Nanobody design against a protein adenylyltransferase

Target, a protein adenylyltransferase (possibly just one domain of it): MKREQALKLLREHKQEFEEQYGITRLGIFGSVARDEAVDSSDVDVVVEMPPDMFARVSLKEELETIFRSKVDLVRYWRRMNHYLKRRIDREAYYV

Starting nanobody, numbered sequentially rather than by an antibody scheme: QVQLQESGGGLVQAGGSLRLSCAASGRTSGVKIMAWFRQTPGKEREFVAAISLDGGATLYADSVKGRLTISRGNAKNTVSLQMNVLKPDDTAVYYCAAFEDRNGRLVYYWGQGTQVTVSS

Co-folded model of the target and the binder:
């Protein structure tokens, strides 16, 4: 999956996700964001949203349907894993 | 590592009932949600139900509301799926899942699955 296609799919669903899940930011990072993904690559998705684990599970399942791929869903927050935070800060593309 | 063991699957007539169970073992202190998914051959896994281990809040797929009930078991980190008024369309492998938050990263674990077969 190419970066632009993933971003287009996220933009198409962003308003729905904001209303349903309370997200305030939605983006991609990792190999898809770098345009280095192969067909078997997971899609790394980053969100800012309330720390509701039910909502995160439900969102992950919807994203996997939309992308037809495995999704690694990460909630961005102040005290998240430092290495992961730096990677997201460097690589992420938000819609 | 978290290990999940499902039990209670089997063959049942349409209209019948089954109760599935799943127990989590290993490093379970971070597990906050347990869930059931199901998969028929040739299809993606389908979400069925989830329950919060802390407060017991539940979430159901629309396709199973009113017939399937997830609950916490008597033992810690155990969940059950009560399946009533079973239909042939409910035939699938049922997978238990557990979810934890690793500092913003959603981490999940899967059981090996238990077969449920509903005959007419």
């Amino acid at each position: 999956m190419k970066r632009e296609q993933a971003l287009k799919l996220l933009r198409e669903h962003k308003q729905e996700f904001e209303e349903q899940y309370g997200i305030t930011r939605l983006g991609i990072f990792g190999s898809v964001a770098r345009d280095e993904a192969v067909d078997s690559s997971d899609v790394d998705v980053v969100v800012e949203m309330p720390p509701d684990m039910f909502a995160r599970v439900s969102l992950k399942e919807e994203l996997e349907t939309i992308f037809r791929s495995k999704v690694d869903l990460v909630r961005y927050w102040r005290r998240m894993n430092h290495y992961l935070k730096r990677r997201i800060d460097r690589e992420a593309y938000y819609v | 590592q978290v290990q999940l063991q499902e039990s209670g699957g089997g063959l049942v007539q349409a209209g019948g009932s089954l109760r599935l169970s799943c127990a989590a073992s290993g490093r379970t202190s971070g597990v906050k949600i347990m869930a059931w998914f199901r998969q028929t051959p040739g299809k993606e896994r389908e979400f069925v139900a989830a329950i919060s281990l802390d407060g017991g809040a539940t979430l159901y797929a629309d396709s199973v509301k009113g017939r399937l009930t997830i609950s916490r078991g008597n033992a810690k980190n155990t969940v059950s799926l009560q399946m009533n008024v079973l239909k042939p369309d409910d035939t699938a492998v049922y997978y238990c899942a557990a979810f934890e938050d690793r500092n913003g990263r959603l981490v999940y674990y899967w059981g090996q699955g238990t077969q449920v077969t509903v005959s007419s």

All structures here are computed models, and the binding outcomes drawn from them are predictions, not measurements.

Trial 1. D101T replaces the binder's Asp101, a CDR3 residue that rests against target Met53 and forms a salt bridge with target Arg56. The D101T form is predicted to grip the target less tightly than the starting design, which stays the baseline. The model cannot place the variant with confidence. Threonine is uncharged, so loss of the salt bridge is the likely cost.

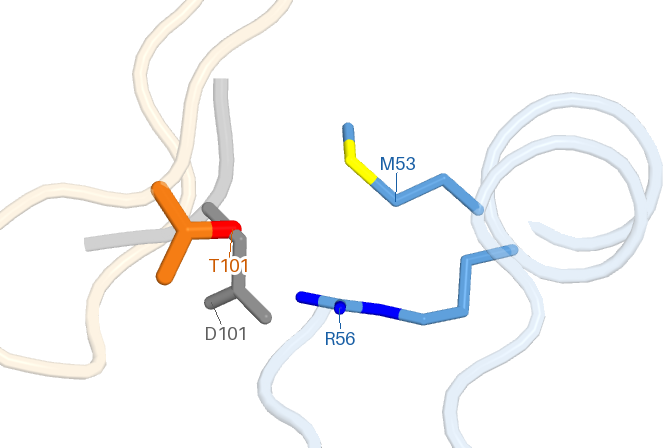
D101T laid onto the earlier pose near target Met53 and Arg56, with the old side chain gray, the new one orange and target residues blue. Each close-up shows one of several predicted models, with close polar atoms joined by dashes; the text follows the consensus of the predictions, so the two can differ.

Trial 2. I51F+L59D+G104Q changes two CDR2 residues and one in CDR3. Ile51 and Leu59 only graze target Phe54, and Leu59 also brushes target Ser58. Gly104 makes a backbone hydrogen bond to target Arg56 and another to the main chain of target Arg75. Taken as a whole, the variant is expected to bind less tightly than the baseline and is dropped. No reliable pose emerges. Glutamine may crowd the close backbone approach that glycine allows, but the three effects cannot be separated.

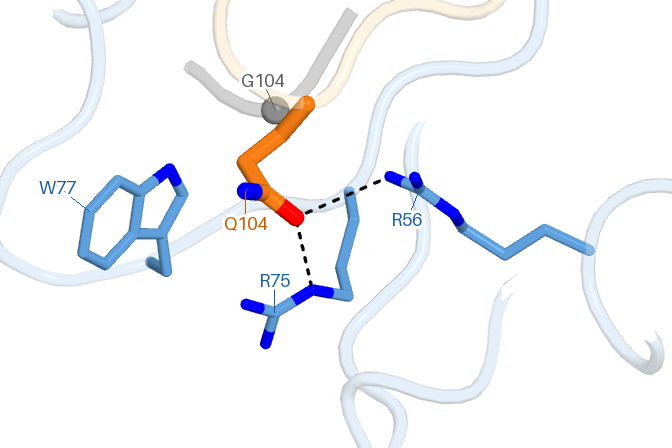
G104Q with target Arg56, Arg75 and Trp77.

Trial 3. F99V shrinks the CDR3 residue Phe99, which lies against Val57 in a target helix. In terms of predicted binding, F99V is a large improvement and becomes the baseline. Val99 contacts target Met53 instead, one helical turn away. A compact hydrophobic side chain probably lets the binder settle against this helix better than a bulky ring does, though the exchange of contacts alone does not explain so large a gain.

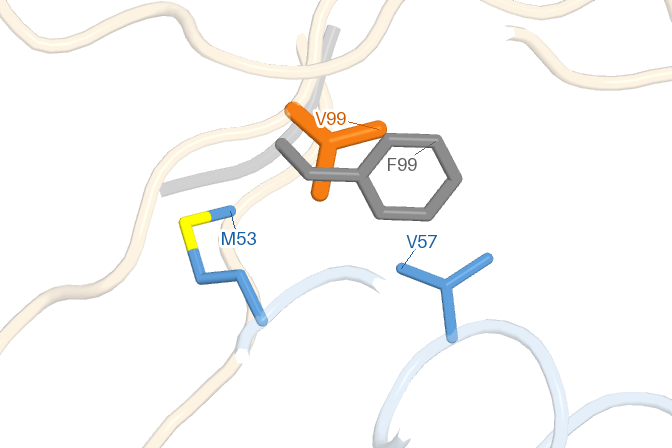
F99V with target Met53 and Val57.

Trial 4. D101S puts a small hydroxyl side chain in place of the aspartate that touches target Met53 and pairs with target Arg56. The D101S form is predicted to grip the target far less tightly, so the baseline stands. Its placement on the target is uncertain. Serine, like threonine, can form hydrogen bonds, but that apparently cannot replace a negative charge beside the arginine.

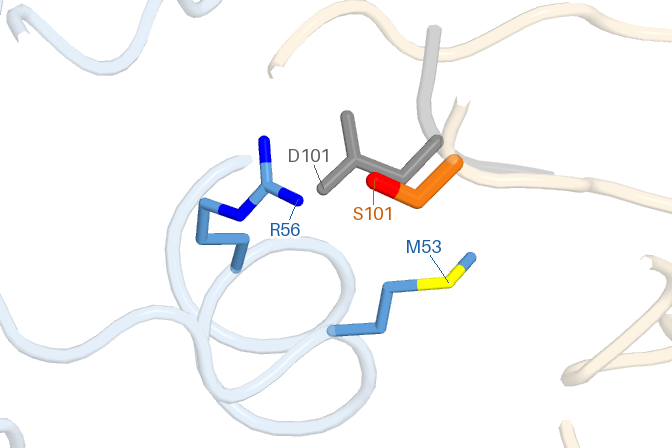
D101S laid onto the earlier pose, with target Met53 and Arg56.

Trial 5. N103G+G104A+Y108V alters three CDR3 residues. In the baseline, Asn103 lightly touches target Trp77 and Met80, Gly104 bonds through its backbone to target Arg56 and Arg75, and Tyr108 leans on target Lys60. Taken together, the mutations are expected to weaken binding and are not kept. Ala104 retains both hydrogen bonds and reaches target Met80, Gly103 adds a backbone bond to target Arg56, and Val108 still meets target Lys60. Elsewhere, binder Glu44, Arg45 and Val99 gain contacts with target Thr65, Glu61 and Val57, respectively. However, binder Ser52 and Ala57 come away from target Phe54, and binder Phe47 from target Glu61. The lost cover over Phe54 may outweigh the additions.

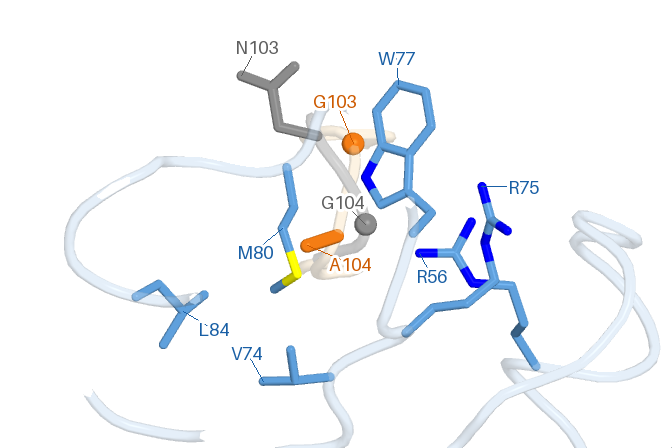
G104A and N103G with target Arg56, Val74, Arg75, Trp77, Met80 and Leu84.

Trial 6. R105Y replaces the CDR3 residue Arg105, which forms a salt bridge with Asp72 on a target strand. In terms of modelled binding, R105Y is a step backward, and the baseline is unchanged. Tyr105 lies against target Val74 and Leu84 but has no charge to offer the aspartate. The ion pair seems to be worth more here than the ring's hydrophobic contacts.

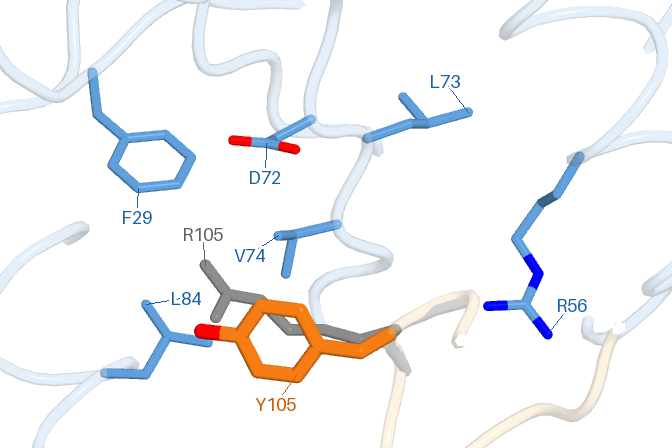
R105Y with target Phe29, Arg56, Asp72, Leu73, Val74 and Leu84.

Trial 7. D101R reverses the charge of the binder residue that sits between target Met53 and Arg56. The D101R form is predicted to grip the target far less tightly than the baseline and is discarded. The binder adopts a different pose, in which Arg101 pairs with target Asp52 and touches target Phe54. Repulsion from target Arg56 plausibly disfavors the original arrangement, and a new salt bridge in another pose does not make up for it.

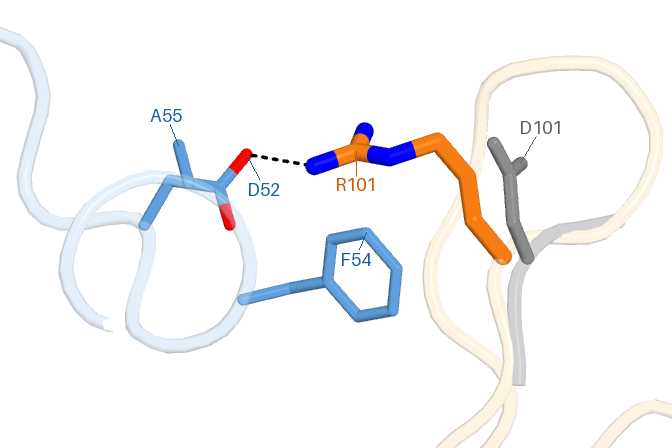
D101R with target Asp52, Phe54 and Ala55, the old binder laid onto the new pose.

Trial 8. L59I+L106K+Y108G combines one CDR2 mutation with two in CDR3. Leu59 lies against target Phe54 and Ser58, Leu106 nestles among target Met53, Arg56 and Val57, and Tyr108 rests on target Lys60. As a set, the mutations are expected to weaken binding greatly, and none is carried forward. The model finds no dependable binding arrangement. Lys106 would bring a positive charge into a largely hydrophobic spot next to an arginine, while Gly108 removes a side chain altogether. Either could be responsible, and L59I cannot be excluded.

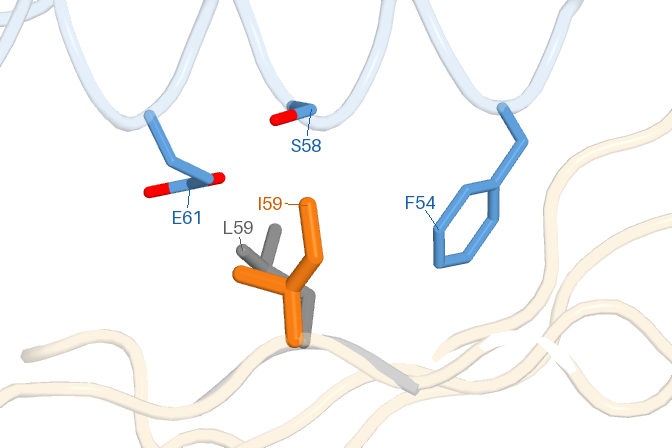
L59I laid onto the earlier pose, with target Phe54, Ser58 and Glu61.

Trial 9. S52A+T58A+L106S changes two CDR2 residues, Ser52 touching target Phe54 and Thr58 only skimming it, along with the leucine seated among target Met53, Arg56 and Val57. In terms of predicted binding, the combination is a large step backward, so the baseline holds. No pose is assigned with confidence. Serine is probably too small and polar to fill the leucine's place. That reading fits trial 8, although neither trial changes Leu106 alone.

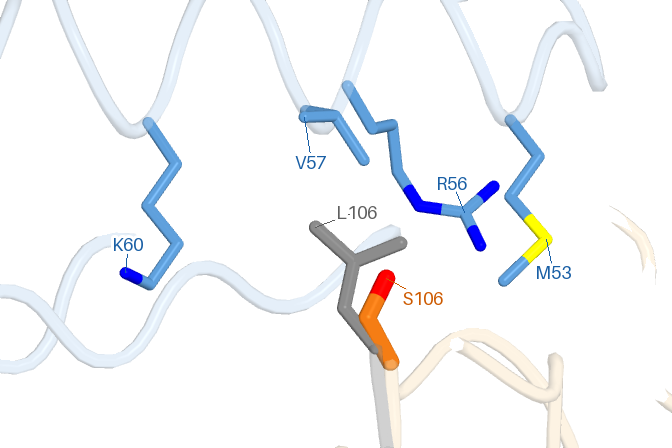
L106S with target Met53, Arg56, Val57 and Lys60.

Trial 10. D101Q swaps the aspartate beside target Met53 and Arg56 for a longer, neutral amide. The D101Q form is predicted to grip the target far less tightly and is set aside. Its pose is again unresolved. Threonine, serine, arginine and glutamine differ widely in size and shape, yet all fare worse than aspartate, which points to the negative charge as the feature that matters.

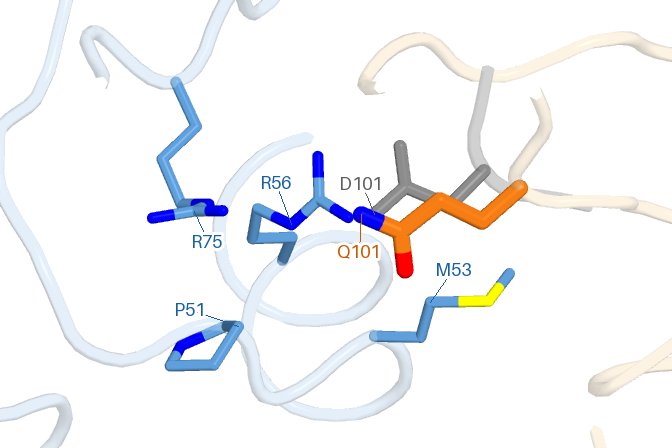
D101Q laid onto the earlier pose, with target Pro51, Met53, Arg56 and Arg75.

Trial 11. I33L+N103Y+R105Y changes the CDR1 residue Ile33, which touches target Met53, Phe54 and Val57. It also replaces Asn103, loosely in contact with target Trp77 and Met80, and Arg105, the partner of target Asp72. Taken as a whole, the variant is expected to bind far less tightly than the baseline and is not kept. Tyr103 meets target Met80 and Asn81 and makes a main-chain hydrogen bond with the latter. Leu33 loses target Val57, and Tyr105 touches target Leu84 in place of the salt bridge. Binder Gly104 also loses its bond to target Arg56. R105Y is unfavorable by itself in trial 6, and the other losses may deepen the drop.

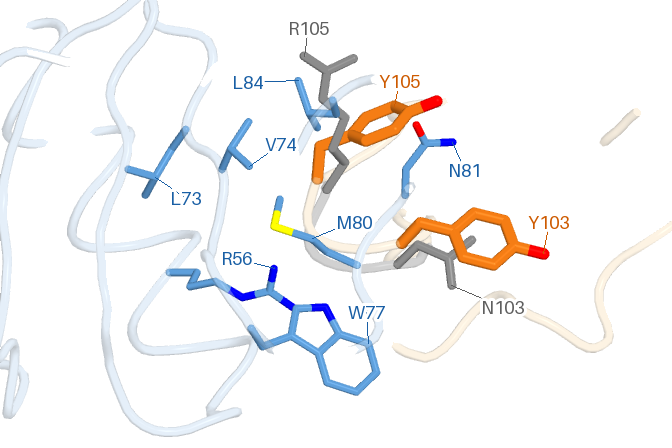
R105Y and N103Y with target Arg56, Leu73, Val74, Trp77, Met80, Asn81 and Leu84.

Trial 12. A57G+G104S+Y108K replaces the CDR2 residue Ala57, which touches target Phe54, as well as Gly104, backbone-bonded to target Arg56 and Arg75, and Tyr108, which lies on target Lys60. In terms of computed binding, this is a large step backward, and the baseline remains. The variant has no trustworthy pose. Gly57 gives up a methyl group beside the target's ring, Ser104 may restrict the loop's backbone, and Lys108 would face another lysine. Their individual contributions are unknown.

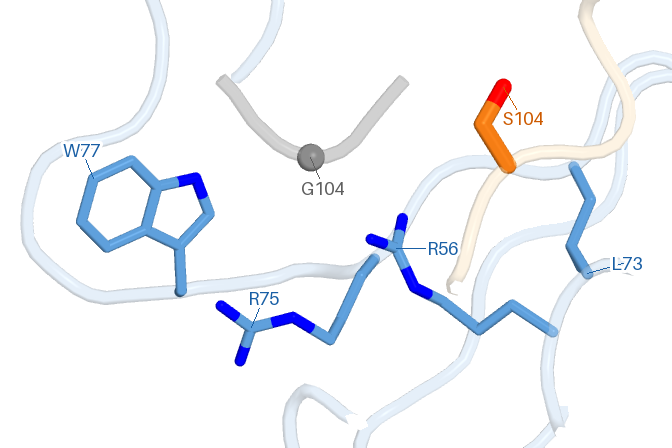
G104S laid onto the earlier pose, with target Arg56, Leu73, Arg75 and Trp77.

Trial 13. A57R puts a long, positively charged side chain in place of the CDR2 alanine that contacts target Phe54. The A57R form is predicted to grip the target more tightly and becomes the baseline. Arg57 keeps the contact with Phe54 and adds a salt bridge to Asp52 in a target loop. Arginine likely suits this spot because it can lie along an aromatic ring while its tip reaches a carboxylate. Arg101 finds the same partners in trial 7, but there the pair with target Arg56 is sacrificed.

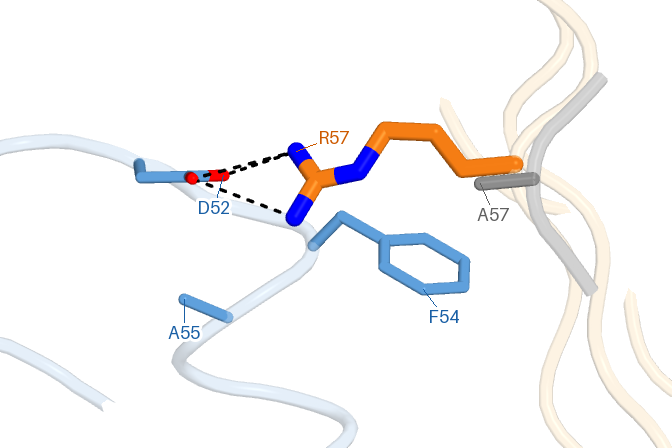
A57R with target Asp52, Phe54 and Ala55.

Trial 14. I33V+V99T+E100Q makes three conservative changes. Ile33 contacts target Met53, Phe54 and Val57, while in CDR3 Val99 touches target Met53 and Glu100 only grazes it. As a whole, the variant is expected to bind about as tightly as the baseline, which is retained. Val33 keeps all three partners, Thr99 lightly touches target Met53 and Val57, and Gln100 stays marginal. Binder Asn103 loses a backbone bond to target Trp77, and binder Leu106 loses contact with target Met53. Similar shapes appear to be tolerated here, though opposing effects could be cancelling.

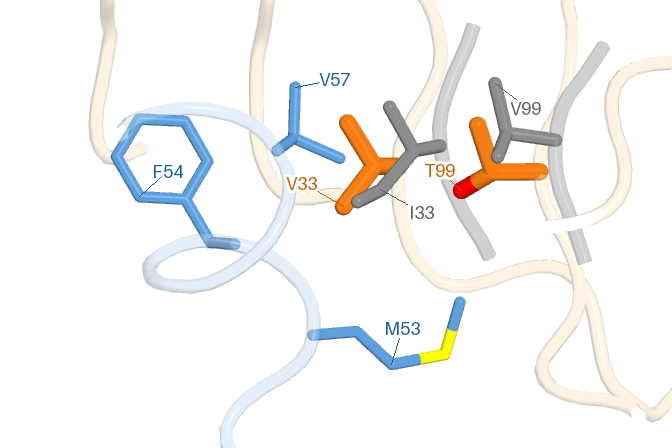
I33V and V99T with target Met53, Phe54 and Val57.

Trial 15. K32P+S52D+E100K changes a residue in each CDR. Lys32 rests against target Met53, Ser52 touches target Phe54, and Glu100 has only a glancing contact with target Met53. In terms of predicted binding, the combination is an improvement, and all three mutations enter the baseline. Each new residue keeps its predecessor's contact, while binder Phe37 leaves target Glu61 and binder Asn103 loses its bond to target Trp77. These contacts do not explain the gain. Proline might stiffen CDR1, or the redistributed charges might help.

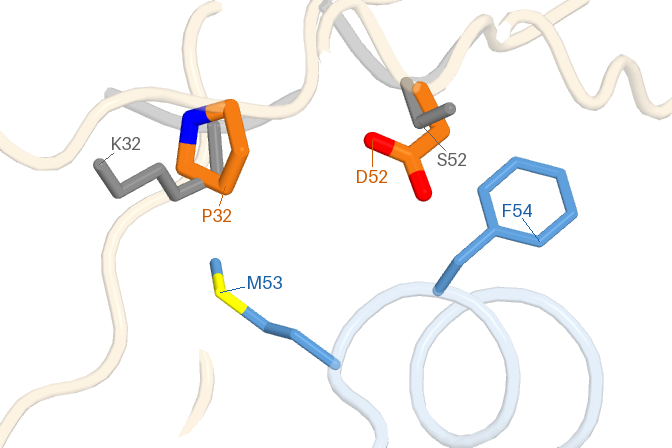
K32P and S52D with target Met53 and Phe54.

Trial 16. I33A trims the CDR1 side chain that spans target Met53, Phe54 and Val57 down to a methyl group. The I33A form is predicted to grip the target about as tightly, and the baseline keeps Ile33. Ala33 only brushes target Met53 and Phe54, but binder Ala50 now contacts Phe54. That may compensate, and the result suggests that Ile33 matters less than its central location implies.

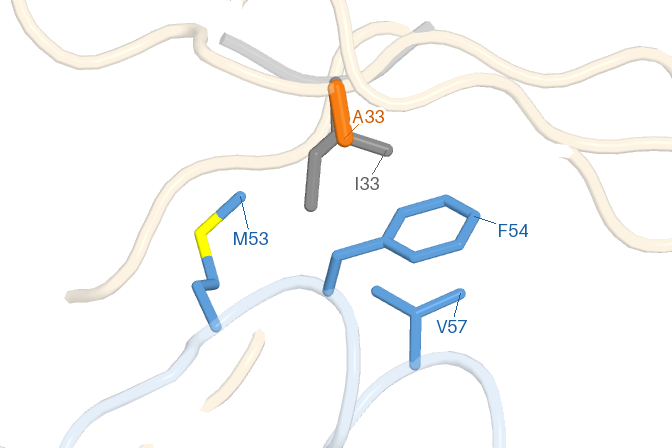
I33A with target Met53, Phe54 and Val57.

Trial 17. D52S returns the binder's Asp52, which touches target Phe54, to the original serine. Taken alone, D52S is expected to leave binding about the same, so the baseline keeps the aspartate. Ser52 makes the same contact, and the charge seems dispensable. The gain in trial 15 therefore more likely comes from K32P, E100K or both.

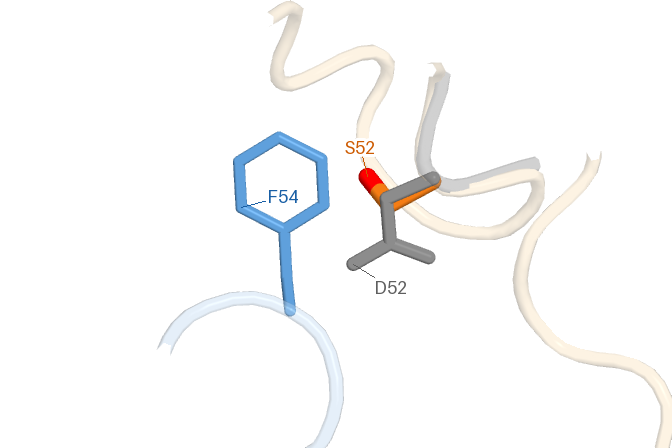
D52S with target Phe54.

The best design is the baseline set in trial 15, carrying K32P+S52D+A57R+F99V+E100K. It is predicted to bind far more tightly than the starting nanobody, and its interface is modelled with confidence.

Final sequence: QVQLQESGGGLVQAGGSLRLSCAASGRTSGVPIMAWFRQTPGKEREFVAAIDLDGGRTLYADSVKGRLTISRGNAKNTVSLQMNVLKPDDTAVYYCAAVKDRNGRLVYYWGQGTQVTVSS

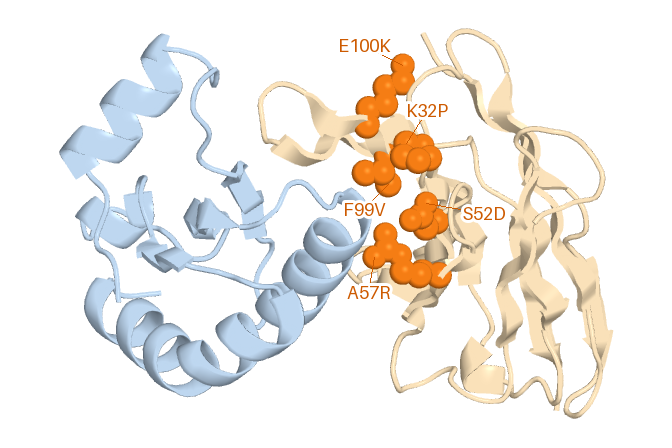
The whole final complex, with the target pale blue, the binder pale orange and side chains that differ from the start as orange spheres.

The predictions favor a binder that covers the target's helical patch of Met53, Phe54 and Val57 and matches the charges around it. Binder position 101 wants an acidic side chain for target Arg56, with aspartate the only one tested. Arginine is favored at binder position 105 for target Asp72, despite the nearby target Arg87, and at binder position 57 for target Asp52 and Phe54. At binder position 99, compact valine is strongly preferred to phenylalanine.

On evidence from combined mutations only, the predictions also favor keeping binder Gly104 for its backbone bonds to target Arg56 and Arg75, Leu106 against the helix and Tyr108 on target Lys60. Binder Pro32 and Lys100 are best kept together, since their effects are not separated. There is more freedom at binder position 33, which accepts alanine, and at 52, which accepts serine or aspartate. The changes to avoid are a neutral or positive residue at binder position 101, trading the salt bridge at 105 for aromatic contact and, probably, a polar or charged residue at 106.